The target, a Rha family transcriptional regulator from Pseudomonas: MQDFLRACDTVVEEANTKNLATLMSMPPVSLLQRANANYDGAWFNVKHLYSLLLHTDDMRPLAALAGEFGYSILKTDQPKAIDIHEALGRATLEFAEVTVETHAAMADGRVDQVERARILREIDHAESALAQLKASVKVA

The starting binder, an antibody Fv: VH: EVQLVESGGGLVQPGGSLRLSCAASGFTLSRHDMSWVRQAPGKGLEWVSVIEPIGFTNYADSVKGRFTISRHNSKNTLYLQMNSLRAEDTAVYYCARFQLGFDVWGQGTTVTVSS VL: DIVMTQSPSFLSASVGDRVTITCRASQGGEDSYVAWYQQKPGKAPKLLIYATDELQSGVPSRFSGSGSGTEFTLTISSLQPEDFATYYCQQGDEDARTTFGQGTKLEIK

Backbone model:
Amino acid sequence: MQDFLRACDTVVEEANTKNLATLMSMPPVSLLQRANANYDGAWFNVKHLYSLLLHTDDMRPLAALAGEFGYSILKTDQPKAIDIHEALGRATLEFAEVTVETHAAMADGRVDQVERARILREIDHAESALAQLKASVKVA
Amino acid sequence: EVQLVESGGGLVQPGGSLRLSCAASGFTLSRHDMSWVRQAPGKGLEWVSVIEPIGFTNYADSVKGRFTISRHNSKNTLYLQMNSLRAEDTAVYYCARFQLGFDVWGQGTTVTVSS
Amino acid sequence: DIVMTQSPSFLSASVGDRVTITCRASQGGEDSYVAWYQQKPGKAPKLLIYATDELQSGVPSRFSGSGSGTEFTLTISSLQPEDFATYYCQQGDEDARTTFGQGTKLEIK
Repeated sequence: MQDFLRACDTVVEEANTKNLATLMSMPPVSLLQRANANYDGAWFNVKHLYSLLLHTDDMRPLAALAGEFGYSILKTDQPKAIDIHEALGRATLEFAEVTVETHAAMADGRVDQVERARILREIDHAESALAQLKASVKVA
Repeated sequence: EVQLVESGGGLVQPGGSLRLSCAASGFTLSRHDMSWVRQAPGKGLEWVSVIEPIGFTNYADSVKGRFTISRHNSKNTLYLQMNSLRAEDTAVYYCARFQLGFDVWGQGTTVTVSS
Repeated sequence: DIVMTQSPSFLSASVGDRVTITCRASQGGEDSYVAWYQQKPGKAPKLLIYATDELQSGVPSRFSGSGSGTEFTLTISSLQPEDFATYYCQQGDEDARTTFGQGTKLEIK
């Protein structure tokens, strides 16, 4: 709960409070009080959270909430479905690249920041290829 | 430019039904609290119903159970289904966007309930 | 439901006068706020003041709002010929329910 409440507070504090409050149809003082993690006189409810996410497009509160339950969030990009054999080939290639990069980075016994970034980028590519395979299987 | 245009008003007999439409342009309707507000001839303004972005709805007691607010997001259009109409429902009906006040109004559409 | 009561219901004034219209809510709290509207015959209402004291874009600065809790006021500091109209207050709440006052008709003296 603490990480979630702090995330809500941070998003509100970083915003133009008057403009955000108008978009959310909340008085500015009410928005600040309800988002304040240390104020116990008023709460952020489901409607406030939905409106905050809607008007800021800042998903840190959603990510923090998911993280408290042992989950992460992933933006639903709807990759275009392609031929299933092609999608499978792409996914296989991308995973092989993760293996190569990870193996090369571990040859020194340590993974530095450049190597870590490279490995994580290849993991992102593999995840995207799997999402495309999944979309292609669904329409096959 | 932000605009709301109502349609669907007309003459209807008591107990009848009518559906009002409100087409929005220049903004995304589903991102805002949207309301119907009516004004009987020679009378003041009366809030009728609201639909919120999350999908919650609410109604004035005078229409609850008879009227249904809804929207079609891809058409950017708000609706008011009015059933079991009564003479006291005779009014000009406005759709309006709410942001700590109704900042955008349509021109209104007239509903007359008469034998 | 909240009842919004405007005072006065009718007001006669001259150009240049300072005019005050009061709106009282039957219920209110720290999150209570009102909006004020002007309506001329045959026209949709026009928002003047939102969030109790915020001037809507394009509205002359002679209009101002104030108040808190259950008591709210609209003030026109120097009445102009185009200001003769009917004025409404309106309160919103957490459940997105809302109530208008009965209106104040402002007429030329």

The site comprised target helices spanning roughly K18 to M24, P28 to R34 and V46 to H55, plus the loop S25, M26 and P27. VH CDR-H1 and CDR-H2 lay along the last helix, while CDR-H3 met T22 and the loop. VL touched P27 and H48 and set acidic side chains against K18 and R34.

Binder residues carry VH or VL and are numbered sequentially along each chain; unprefixed residues are the target's. All structures and binding effects were predicted by computation, and none was measured. Each mutant was built on, and compared with, the current lead, the best design up to that point.

## VH E52F/VL D93Q

VH E52, in CDR-H2, formed a salt bridge with K47, whereas VL D93, in CDR-L3, had no consistent target partner. Together the replacements were predicted to improve binding, and both were carried forward. VH F52 rested against K47, VH I54 gained contact with K47, and VH F56 reached V46; VL Q93 remained unengaged. Covering the lysine's hydrocarbon stem may have outweighed pairing with its charge, but neither replacement was tested alone.

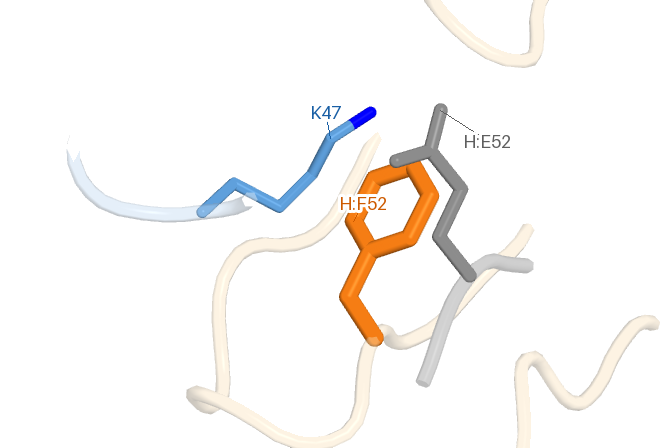
VH E52F beside K47, with the old side chain gray, the new one orange and the target blue. Each close-up shows one of several predicted models, with close polar atoms joined by dashes; some don't hold up in repeat predictions, and the text doesn't count them.

## VH R31L

In CDR-H1, VH R31 leaned on L54 and hydrogen-bonded to its backbone, while its own backbone bonded to H55. The predicted effect was negative. Leucine kept the packing and the H55 bond, but its side chain cannot donate a hydrogen bond, and losing the one to L54 was the likely cost.

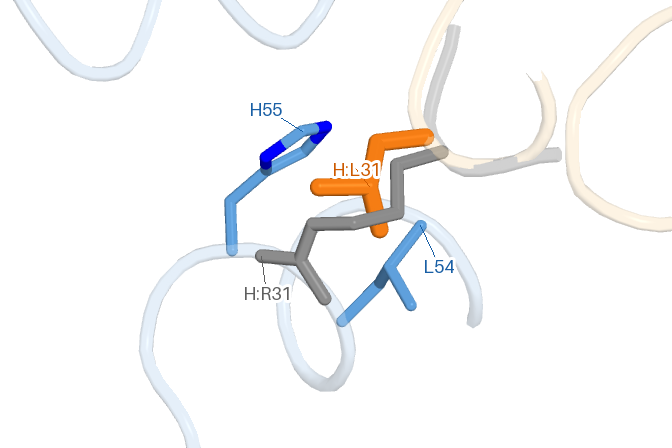
VH R31L with target L54 and H55.

## VH I54L

VH I54, in CDR-H2, nestled among V46, K47 and Y50. Its isomer was predicted to impair binding. Leucine no longer touched K47, and neighboring VH F56 lost V46. Since both side chains are hydrophobic and equal in size, the position of the branch probably mattered.

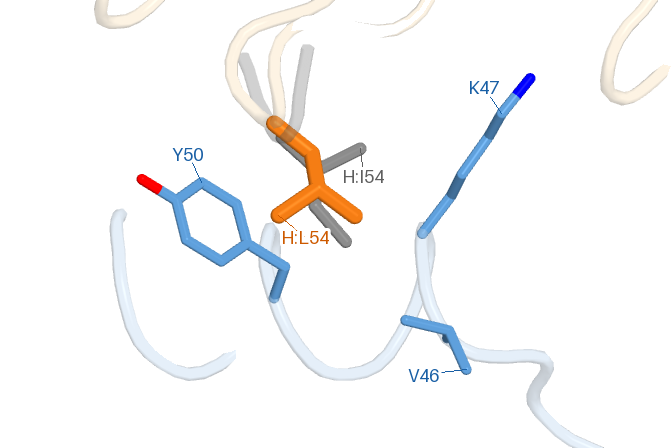
VH I54L among target V46, K47 and Y50.

## VL E54W

VL E54, in CDR-L2, lay against K18 and formed a salt bridge with it. Tryptophan had a positive predicted effect, and this mutant became the current lead. The indole spanned K18 and P28, and VL E30 gained a hydrogen bond to Q33. A broad ring covering lysine and proline carbons was apparently worth more than the charge pair.

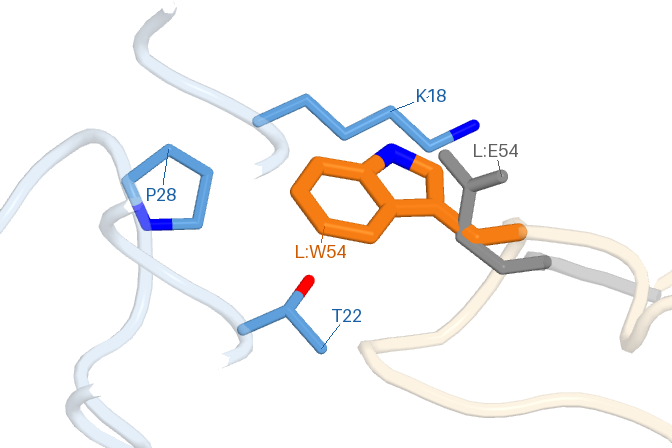
VL E54W with target K18, T22 and P28.

## VL Y33F

VL Y33, in CDR-L1, sat against P27. Removing its hydroxyl left predicted binding about the same, and the replacement was not kept. Phenylalanine still met P27, suggesting that the ring sufficed for this contact. A new hydrogen bond from VL D31 to S30 brought no evident benefit.

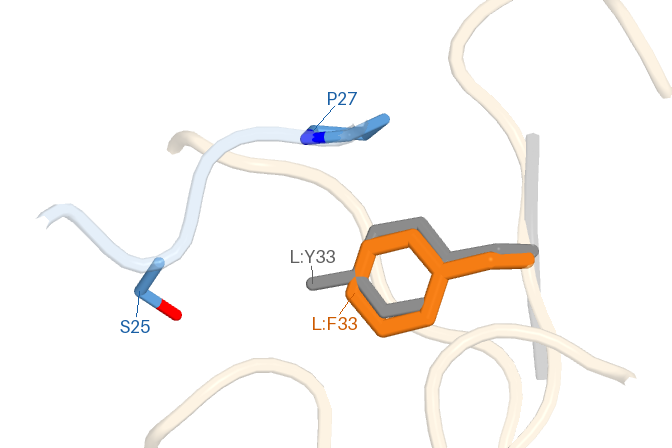
VL Y33F near target S25 and P27.

## VL D95L

VL D95, in CDR-L3, only grazed K47. The predicted effect of leucine was strongly negative. It brushed S25 instead, and although VH L100 gained contact with T22, its backbone bond to S25 disappeared. VL E94 also lost its salt bridge to R34 and hydrogen bond to H48. The aspartate may have supported a loop shape that positioned other residues.

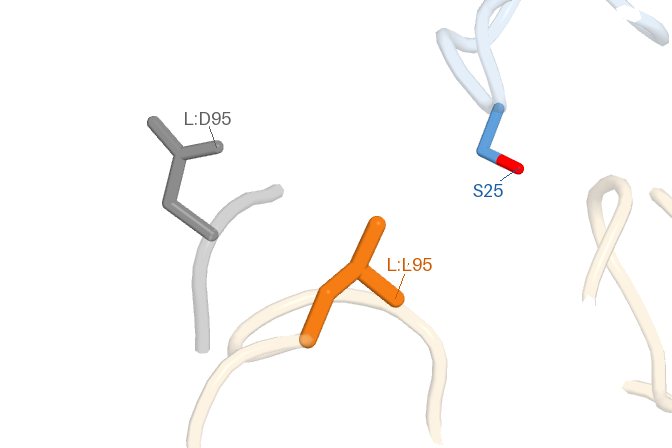
VL D95L near target S25, with the old binder superimposed on the new pose.

## VH L100N

VH L100, in CDR-H3, covered S25, M26 and P27, and its backbone hydrogen-bonded to S25. Asparagine was predicted to impair binding greatly. It touched S25 and M26 and bonded to the M26 backbone, but gave up P27 and the S25 bond. The new polar bond probably could not repay those losses.

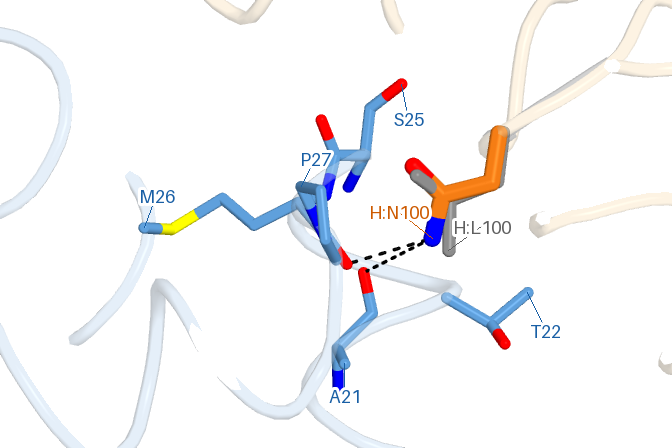
VH L100N with target A21, T22, S25, M26 and P27.

## VH L100H

Here histidine replaced the same leucine over the S25 to P27 loop. The predicted effect was again strongly negative. Histidine rested on T22 alone, and the hydrogen bonds from VL E30 to Q33 and VL E94 to H48 vanished. A flat, polar ring seemingly fitted the loop poorly enough to disturb the wider interface.

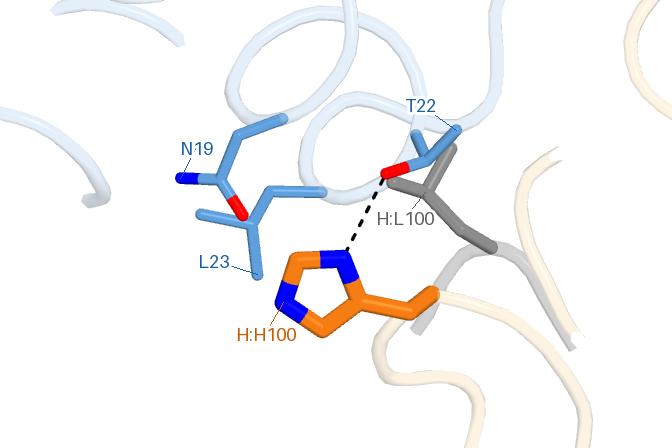
VH L100H with target N19, T22 and L23, the old binder superimposed on the new pose.

## VH R31L/VH L100I

This mutant changed both the arginine bonded to L54 and the leucine covering the target loop. The pair was predicted to impair binding severely. VH L31 again lacked the bond to L54. VH I100 retained S25, including the backbone bond, and M26, but touched T22 in place of P27. Because VH R31L alone had cost less, isoleucine probably added harm, suggesting that hydrophobicity without leucine's shape was insufficient.

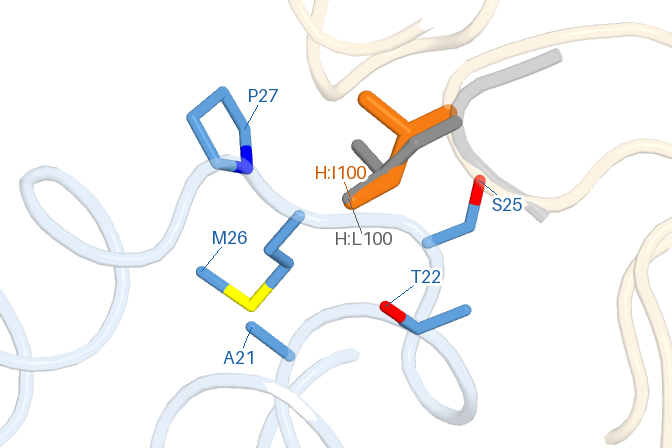
VH L100I with target A21, T22, S25, M26 and P27.

## VH R31M/VL D95Y

VH R31 engaged L54 and H55, while VL D95 made only glancing contact with K47. Replacing both had a strongly negative predicted effect. The complex could not be modelled reliably, so contacts offered no explanation, and neither replacement could be singled out.

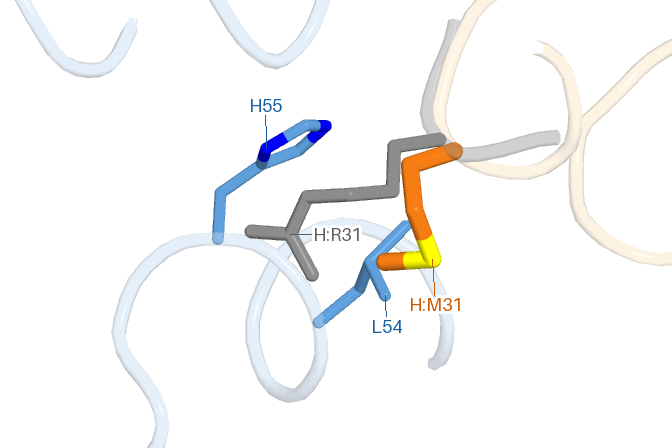
VH R31M near target L54 and H55, with the mutant superimposed on the earlier design's pose.

## VH F98Q

VH F98, in CDR-H3, scarcely reached S25. Glutamine was predicted to improve binding and joined the current lead. A backbone hydrogen bond now linked it to S25, VH L100 added T22, and VL D31 bonded to S30. VL E94 switched its salt bridge from R34 to K47, while VL Y33 left P27. Removing a bulky ring may have let the binder settle differently, so the benefit need not have come from glutamine's amide.

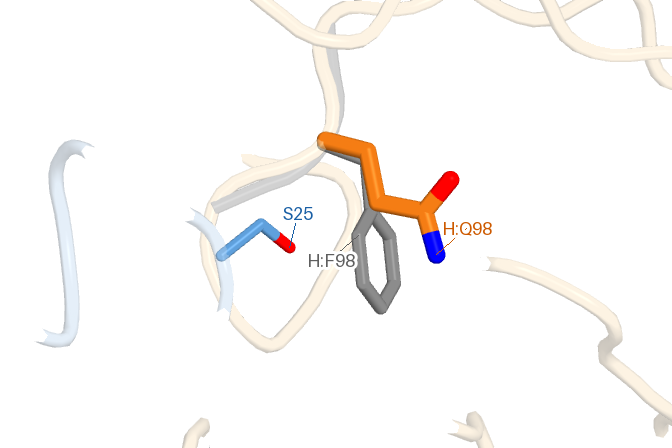
VH F98Q near target S25, with the old binder superimposed on the new pose.

## VH L100T

In the current lead, VH L100 touched A21 and T22 as well as S25, M26 and P27. With threonine, the predicted effect was strongly negative. Only the S25 and M26 packing survived, without the backbone bond. This short, partly polar side chain probably could not span the patch.

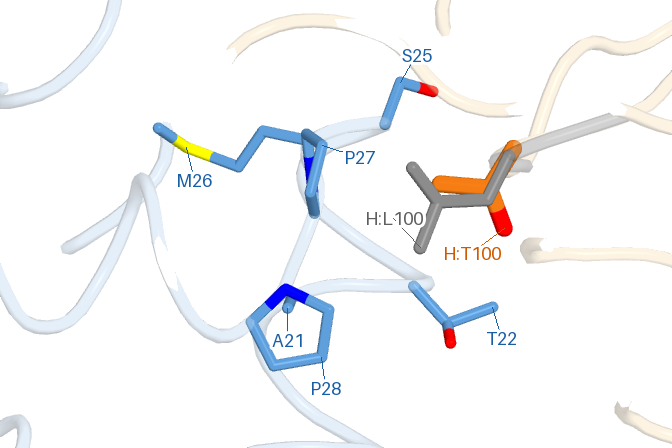
VH L100T with target A21, T22 and S25 through P28.

## VH F52P

The ring of VH F52 lay along K47. Proline was predicted to impair binding greatly. It made no lasting target contact, VH P53 lost Y50, and VH I54 and VH F56 both lost V46. Besides removing the aromatic surface, placing two prolines in succession probably distorted CDR-H2.

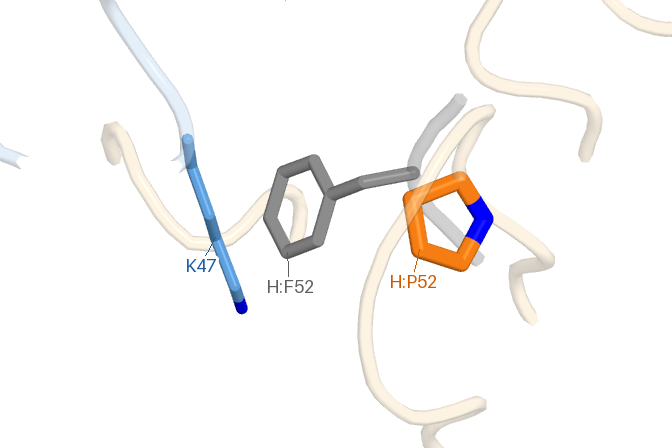
VH F52P beside target K47.

## VL S32P

VL S32, in CDR-L1, lightly brushed P27. The predicted effect was neutral, and serine stayed. Proline was equally peripheral. VL E30 gained a salt bridge to R34 but left V29, VL D31 settled against P27 and S30, and VH L100 lost T22. These gains and losses may have cancelled.

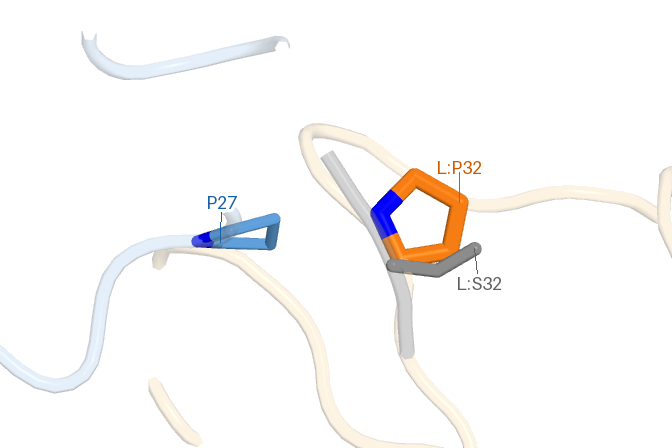
VL S32P beside target P27.

## VH L100Q

Glutamine replaced the leucine that bridged A21, T22 and the target loop. The predicted effect was strongly negative. It kept the S25 backbone bond, lay against S25 and M26 and added a bond to the M26 backbone, yet lost A21, T22 and P27. Hydrogen bonds apparently could not substitute for well-fitted nonpolar contact.

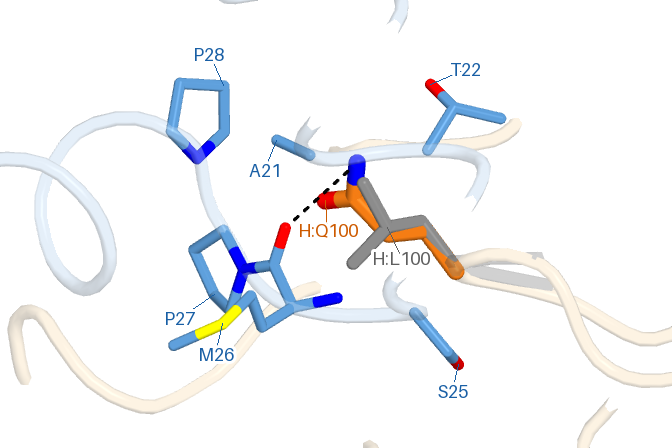
VH L100Q with target A21, T22 and S25 through P28.

## The final design

The best design combined VH E52F/VH F98Q/VL E54W/VL D93Q. It was predicted to bind far better than the start, with a confidently modelled interface.

Its sequence: VH: EVQLVESGGGLVQPGGSLRLSCAASGFTLSRHDMSWVRQAPGKGLEWVSVIFPIGFTNYADSVKGRFTISRHNSKNTLYLQMNSLRAEDTAVYYCARQQLGFDVWGQGTTVTVSS VL: DIVMTQSPSFLSASVGDRVTITCRASQGGEDSYVAWYQQKPGKAPKLLIYATDWLQSGVPSRFSGSGSGTEFTLTISSLQPEDFATYYCQQGQEDARTTFGQGTKLEIK

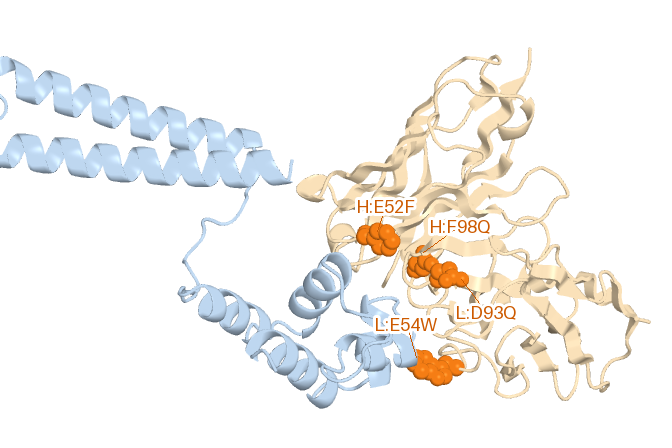
The final complex, with the target pale blue, the binder pale orange and side chains that differ from the start as orange spheres.

At the target loop, the predictions favored leucine at VH 100, its backbone bonded to S25, with glutamine over phenylalanine at VH 98. Every alternative tried at VH 100 lost contact with P27. Along the V46 to H55 helix, they favored VH R31 for its hydrogen bond to L54, and a nonpolar CDR-H2 surface of VH F52, P53, I54 and F56, although VH F52 arrived together with VL Q93. Against K18 and P28, they preferred tryptophan to glutamate at VL 54. Acidic VL E30, D31 and E94 supplied polar contacts but were never varied.

The predictions argued against polar or differently branched side chains at VH 100, leucine at VH 31 or VH 54, proline at VH 52, and bulky hydrophobic replacements for VL D95, however little that aspartate touched the target.